# Side-chain swaps in a minibinder against a phage tail protein

The target is a phage tail protein from Pseudomonadota.

Target sequence: MDNEKRITLDDVTYVMTPANAATAWAALKKAGRLLNGVELSQDHKAGTSRAIGAILSNLGDPAVTDIENLVFGHINVAPAVGNPFRLQDKLNEHFNAHRGHMMPLLMQGASYQFGDFFAGGMAALGQLFPNLTQLVTPPTP

Starting binder sequence: VKEAKRTVMKLGYAIAIFNLPFFGFSGLAAMPKHTDPEKYKRAMKVVDFFRDVLDELNRMYRKAQRELRRLEREAARNS

Structure prediction before any mutation:
């Protein structure tokens, strides 16, 4: 993963830096609870509808907040006017003025912070999403 | 308008969170096919399922955003 990722939305630049690997791993392991009730189906359309329902019903889980805090806690903001600041120090004030930035930052931040954990393939999936890896194959070294 | 904003927010969170398992299973699909063809085929089924879920979530998100914009324009005209 890069030591820094820059994202510009409108006239605001966000600078992401890596979270502590152990902290990021712990948060990612909790994310497995968000997949509770998700089941694969040979009927992709029916399975897709059920999966969406399960994911939306799981959004109240504290794991969502843990991921959110991890991502936003590692962003510095370079506004068009004024001095840079840590996003978490002014989180509500900033997003009240820039609500449309919240979701793109979360999506790209999660990709930045967690993407490399999946380089291990099935081993990483087995630790993070144990209920889903049974559906692919038994582990084969 | 308030309800439409809530719908957009919920769908955005669902997309952000669901990308995590998609990254994991997409890595499986990148493995050489000839190493273990049966494992590759099963991994591709999982990847296709997650892709279908993400595609549908993205469609719902874009639709919700369009609806929110329409309601906001309507509210501004009636103000």
């Amino acid at each position: 993963m890069d030591n820094e990722k820059r994202i510009t939305l409108d006239d605001v630049t966000y600078v992401m830096t890596p979270a502590n690997a152990a902290t990021a791993w712990a948060a990612l392991k909790k994310a497995g609870r968000l997949l509770n009730g998700v089941e694969l189906s040979q009927d992709h359309k029916a399975g897709t509808s059920r999966a969406i329902g399960a994911i939306l019903s799981n959004l109240g889980d504290p794991a969502v907040t843990d991921i959110e805090n991890l991502v936003f806690g590692h962003i510095n903001v370079a506004p068009a006017v004024g001095n840079p600041f840590r996003l978490q120090d002014k989180l509500n004030e900033h997003f009240n003025a820039h609500r449309g930035h919240m979701m793109p930052l979360l999506m790209q931040g999660a990709s930045y912070q967690f993407g490399d954990f999946f380089a291990g393939g099935m081993a990483a999936l087995g630790q993070l999403f144990p209920n889903l890896t049974q559906l692919v194959t038994p582990p084969t070294p | 308008v308030k309800e439409a904003k809530r719908t957009v927010m919920k769908l955005g969170y669902a997309i952000a969170i669901f990308n995590l398992p998609f990254f994991g299973f997409s890595g499986l699909a990148a493995m050489p096919k000839h190493t273990d063809p049966e494992k590759y085929k099963r991994a591709m089924k999982v990847v296709d399922f997650f892709r279908d879920v993400l595609d549908e979530l993205n469609r719902m998100y874009r639709k919700a955003q369009r609806e929110l914009r329409r309601l906001e324009r309507e509210a501004a005209r009636n103000s």

All structures and changes in binding described here come from computation, not experiment.

## Contacts along both binder helices

The first mutant, Y61I in helix 2, leaves computed binding about the same. Binder Tyr61 only grazes target Met103, whereas isoleucine rests against it. Helix 1 meanwhile loses contact with target Ile67, Ala110 and Gly121, which may cancel the local gain. The starting design remains the current lead.

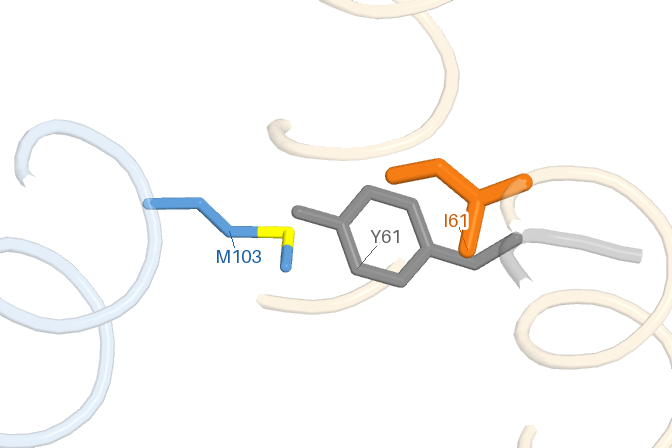
Y61I beside target Met103, with the old side chain in gray, the new one in orange and the target in blue. The close-ups each come from a single predicted structure, whose polar contacts are dashed; a bond that most other predictions lack is treated as absent in the text.

With I15V in helix 1 and F49W in helix 2, the binder is predicted to bind worse. In the current lead, Ile15 meets target Met107, and Phe49 lies against target Leu40, Gly47 and Ala51. The mutant cannot be placed reliably and is dropped. Valine may be too short or tryptophan too bulky, but their effects cannot be separated.

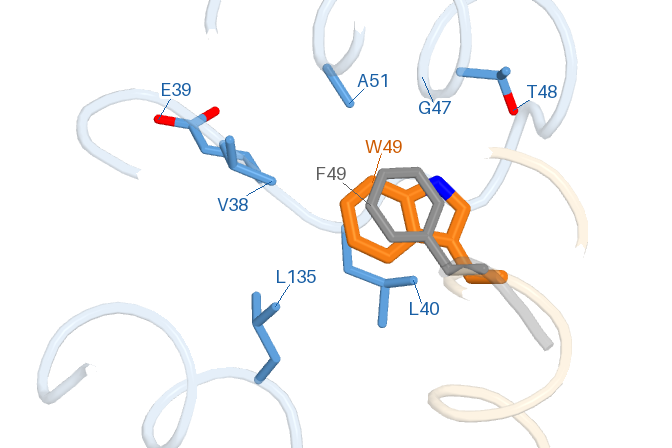
F49W among target residues including Leu40, Gly47 and Ala51.

When G24Y in helix 1 is paired with R42M in helix 2, computed binding goes down. Binder Gly24 lightly contacts target Phe118 and Leu125, while binder Arg42 leans on target Val136 and hydrogen-bonds to its backbone. Methionine cannot donate that bond, and tyrosine may crowd the interface, though the mutant's position is too uncertain to confirm either explanation. Neither swap is kept.

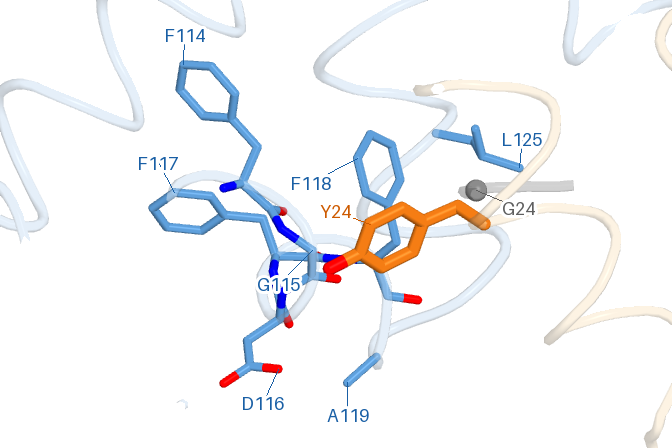
G24Y overlaid on the earlier design's pose, near target Phe114, Phe118 and Leu125.

L28V in helix 1 makes no appreciable difference to predicted binding. Valine reaches target Gly121, Met122 and Leu125 just as leucine does, so a smaller nonpolar side chain seems sufficient here. The current lead keeps Leu28.

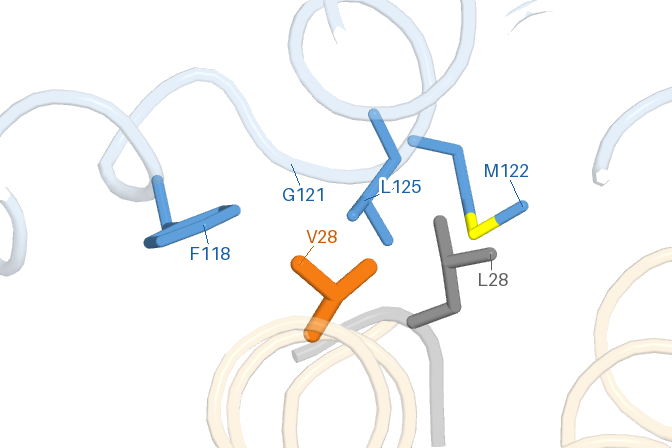
L28V with target Phe118, Gly121, Met122 and Leu125.

The helix 2 mutant K45T is predicted to bind about as well as the current lead and is not adopted. Binder Lys45 skims target His44, and threonine instead skims target Leu40, suggesting a peripheral position where neither contributes much.

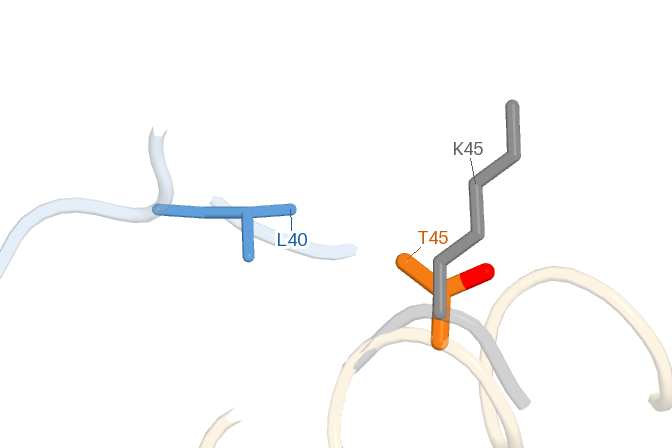
K45T next to target Leu40.

After F25E in helix 1, computed binding holds roughly steady. Binder Phe25 sits against target Leu125, Leu132 and Val136, whereas glutamate finds no lasting partner, and binder Leu28 also loses target Gly121. The contacts do not explain why these losses cost so little. Phe25 stays.

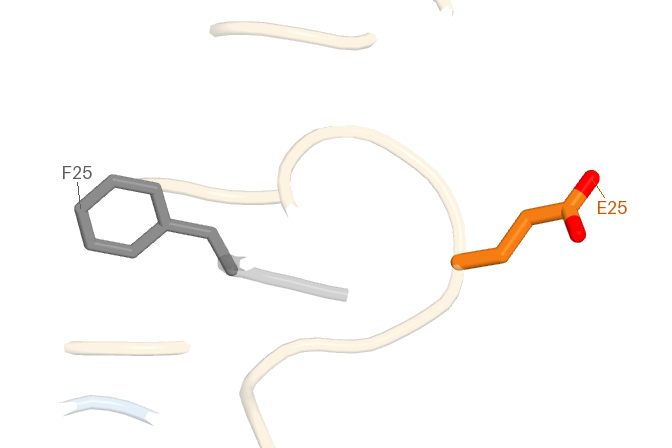
F25E with the old binder overlaid on the new pose, and no target residue near enough to draw.

## The middle of helix 1 and the face of helix 2

Computed binding goes up with K10D in helix 1. Binder Lys10 hardly reaches target Leu59, but aspartate settles against it, although binder Ile17 loses target Ile67. Leucine offers no charged partner, so the benefit may come from a shorter side chain or from less positive charge on this lysine-rich stretch of the binder. This mutant becomes the current lead.

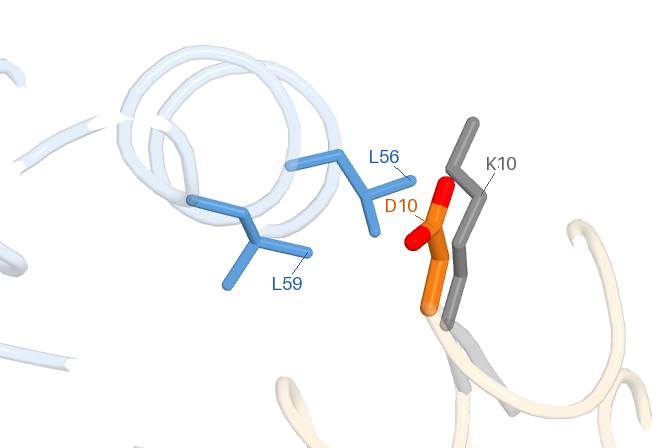
K10D beside target Leu56 and Leu59.

A mutant combining F49N and L57W, both in helix 2, is predicted to bind far worse. In the current lead, Phe49 covers target Glu39, Leu40, Gly47 and Ala51, and Leu57 meets target Ile52. No dependable bound arrangement emerges for the mutant, which is discarded. Asparagine may cover the largely nonpolar patch poorly, tryptophan may not fit beside target Ile52, or both.

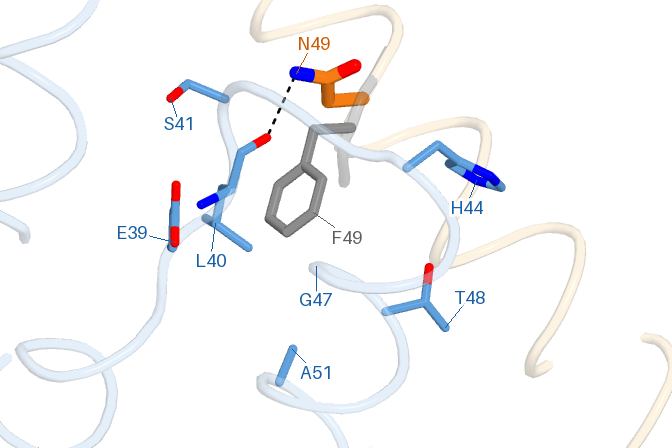
F49N with target residues including Glu39, Leu40, Gly47 and Ala51.

A16L and G27H, made together in helix 1, send computed binding up sharply. Binder Ala16 contacts target Leu106 and Met107, while leucine retains only Met107. Binder Gly27 has no consistent partner, but histidine lies against target Phe118. Elsewhere, binder Ile17 gains target Leu35 and binder Phe50 gains target Val38, while binder Phe49 loses target Glu39. Added nonpolar bulk and a ring-to-ring contact could both help, so neither swap alone can be credited. Both enter the current lead.

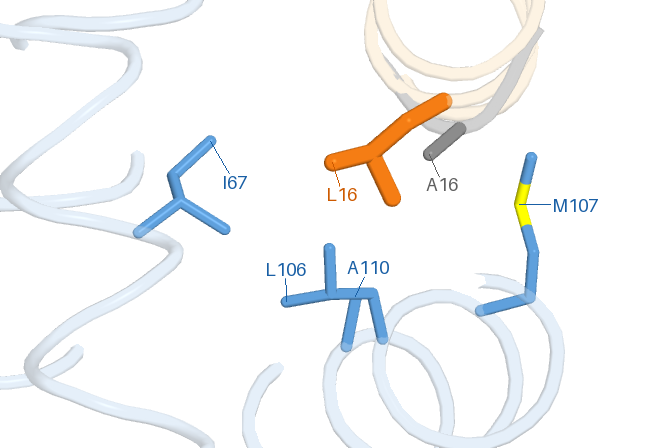
A16L among target Ile67, Leu106, Met107 and Ala110.

With I17D in helix 1 and D52H in helix 2, computed binding goes down steeply. Binder Ile17 normally nestles against target Leu34 and Leu35, and binder Asp52 hydrogen-bonds to target His44. Burying a carboxylate among leucines is probably costly, and the hydrogen bond may also suffer, but the mutant has no trustworthy placement to show this. The pair is set aside.

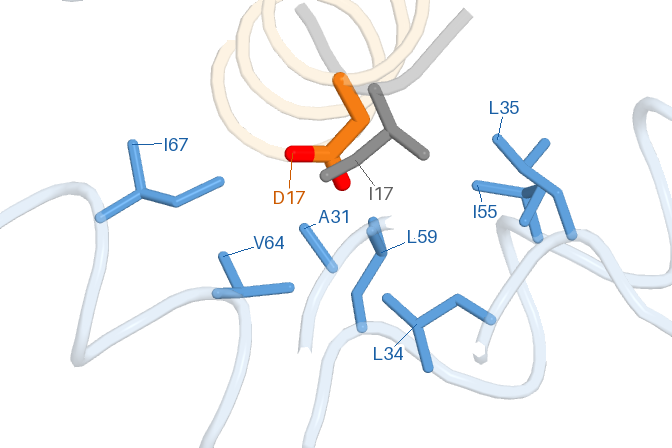
I17D overlaid on the earlier design's pose, near target Leu34, Leu35 and Ile55.

The helix 1 mutant P21I is predicted to bind worse. Binder Pro21 contacts target Leu35, Phe129 and Leu132, of which isoleucine keeps only Leu35. Binder Ile17 and Phe18 both lose target Leu35, and Phe18 loses target Ala51, although new contacts form with target Ala110 and Gly115. Proline may shape the helix so that its neighbours fit, and it is retained.

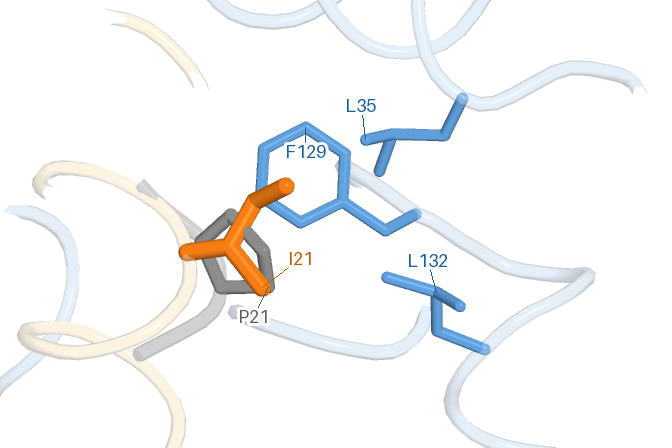
P21I with target Leu35, Phe129 and Leu132.

## The interface rim and its nonpolar interior

K5E, near the start of helix 1, makes computed binding go up. Binder Lys5 holds a positive charge close to target Arg99, whereas glutamate forms a salt bridge with it. Turning repulsion into attraction is the likely cause, though binder Ala43 also gains target Val136. The swap joins the current lead.

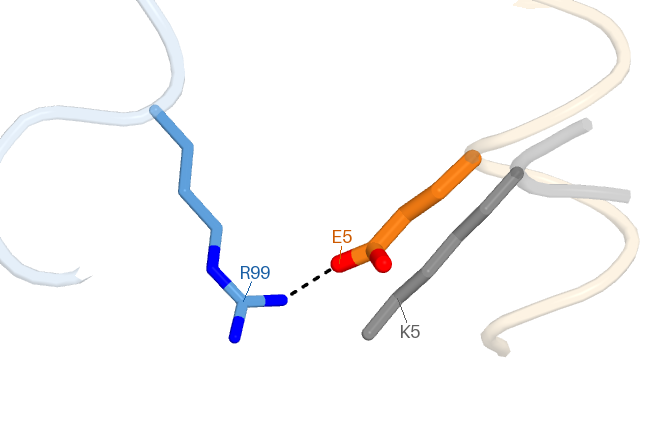
K5E beside target Arg99.

Predicted binding is essentially unchanged by V53I in helix 2. Binder Val53 contacts target Thr48, and isoleucine extends to target Ala51 and Ile52 as well. Binder Phe49, however, trades target Ala51 for Glu39, so the packing may simply be redistributed. The current lead keeps valine.

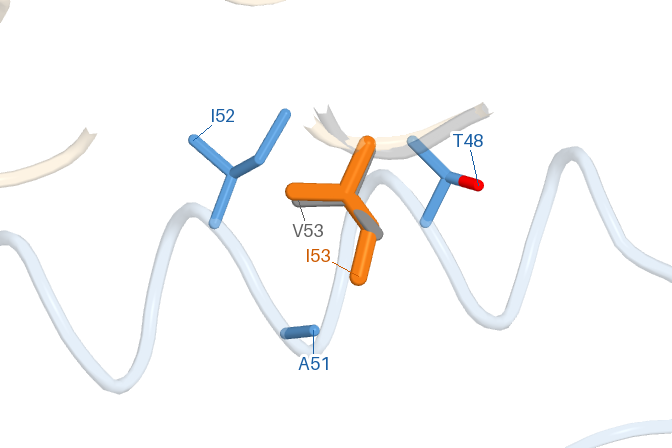
V53I with target Thr48, Ala51 and Ile52.

Carrying L20R in helix 1, the binder is predicted to bind much worse. Its Leu20 sits among target Leu28, Phe114 and Phe129, while arginine contacts target Phe118 instead. Neighbouring binder residues lose contacts with target Ile55, Ala51 and Phe118, despite some gains along helix 2. This hydrophobic pocket probably cannot accommodate a charge, and the swap is rejected.

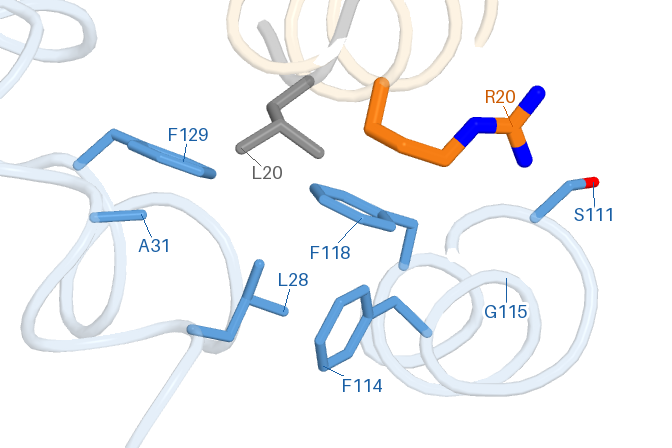
L20R among target residues including Leu28, Phe114, Phe118 and Phe129.

For V53T in helix 2, computed binding goes down. Threonine keeps valine's contact with target Thr48 and adds target Ile52, which binder Met60 also gains. However, binder Leu20 and Phe25 lose target Phe129, and binder Ala43 loses target Val136. Since threonine resembles valine in size and isoleucine is tolerated, the polar hydroxyl is a plausible cause. Val53 is kept.

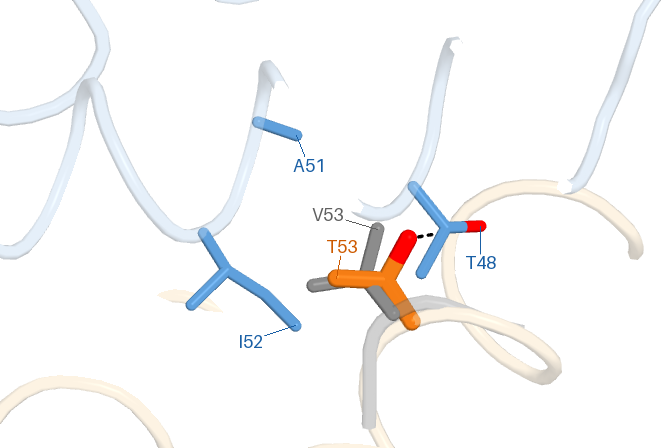
V53T beside target Thr48, Ala51 and Ile52.

The mutant P32L, altered late in helix 1, is predicted to bind better. Binder Pro32 makes no persistent contact, and leucine only brushes target Met122 and Val136. Such light contact hardly explains the gain, though removing proline might also let the local backbone adjust. The swap is carried forward.

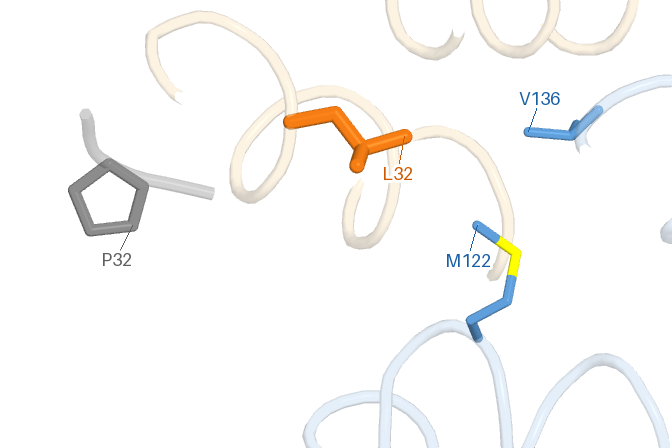
P32L near target Met122 and Val136, with the old binder overlaid on the new pose.

## The interface as a whole

The best design overall combines K5E, K10D, A16L, G27H and P32L, and is predicted to bind far better than the start.

Final binder sequence: VKEAERTVMDLGYAILIFNLPFFGFSHLAAMLKHTDPEKYKRAMKVVDFFRDVLDELNRMYRKAQRELRRLEREAARNS

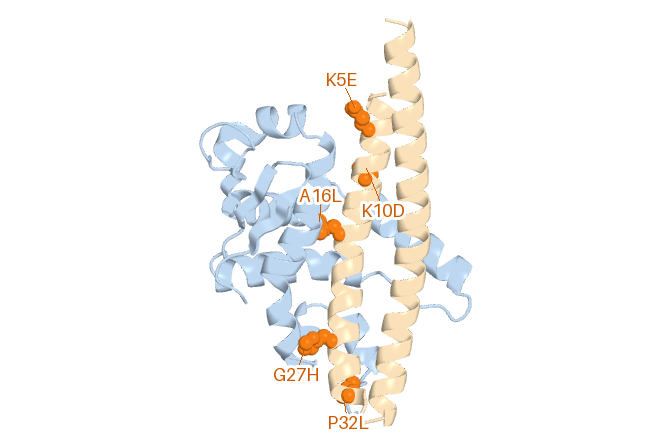
The final complex, with the target in pale blue, the binder in pale orange and side chains that differ from the start as orange spheres.

The predictions favor a broad nonpolar binder face with a few matched polar groups. On helix 1, that means hydrophobic Ile17, Phe18 and Leu20 against the target surface formed by Leu35, Ile55, Phe114 and Phe129, with proline at binder position 21. Binder Leu16 and His27, facing target Met107 and Phe118, are favored as a pair. So are, individually, glutamate at position 5 opposite target Arg99, aspartate at 10 and leucine at 32.

On helix 2, the favored design keeps nonpolar Phe49, Val53 and Leu57 along target Gly47 to Ile52, with isoleucine acceptable at 53. It also keeps the hydrogen bonds from binder Arg42 and Asp52. Evidence for binder positions 17, 42, 49, 52 and 57 comes only from paired swaps, and that for 18 only from modelled contacts.

The predictions argue against charge at binder position 20 and probably 17, a polar side chain at 53, and a positive charge facing target Arg99. Binder positions 25, 28, 45 and 61 tolerate the swaps tried, and an extra local contact does not by itself ensure better computed binding.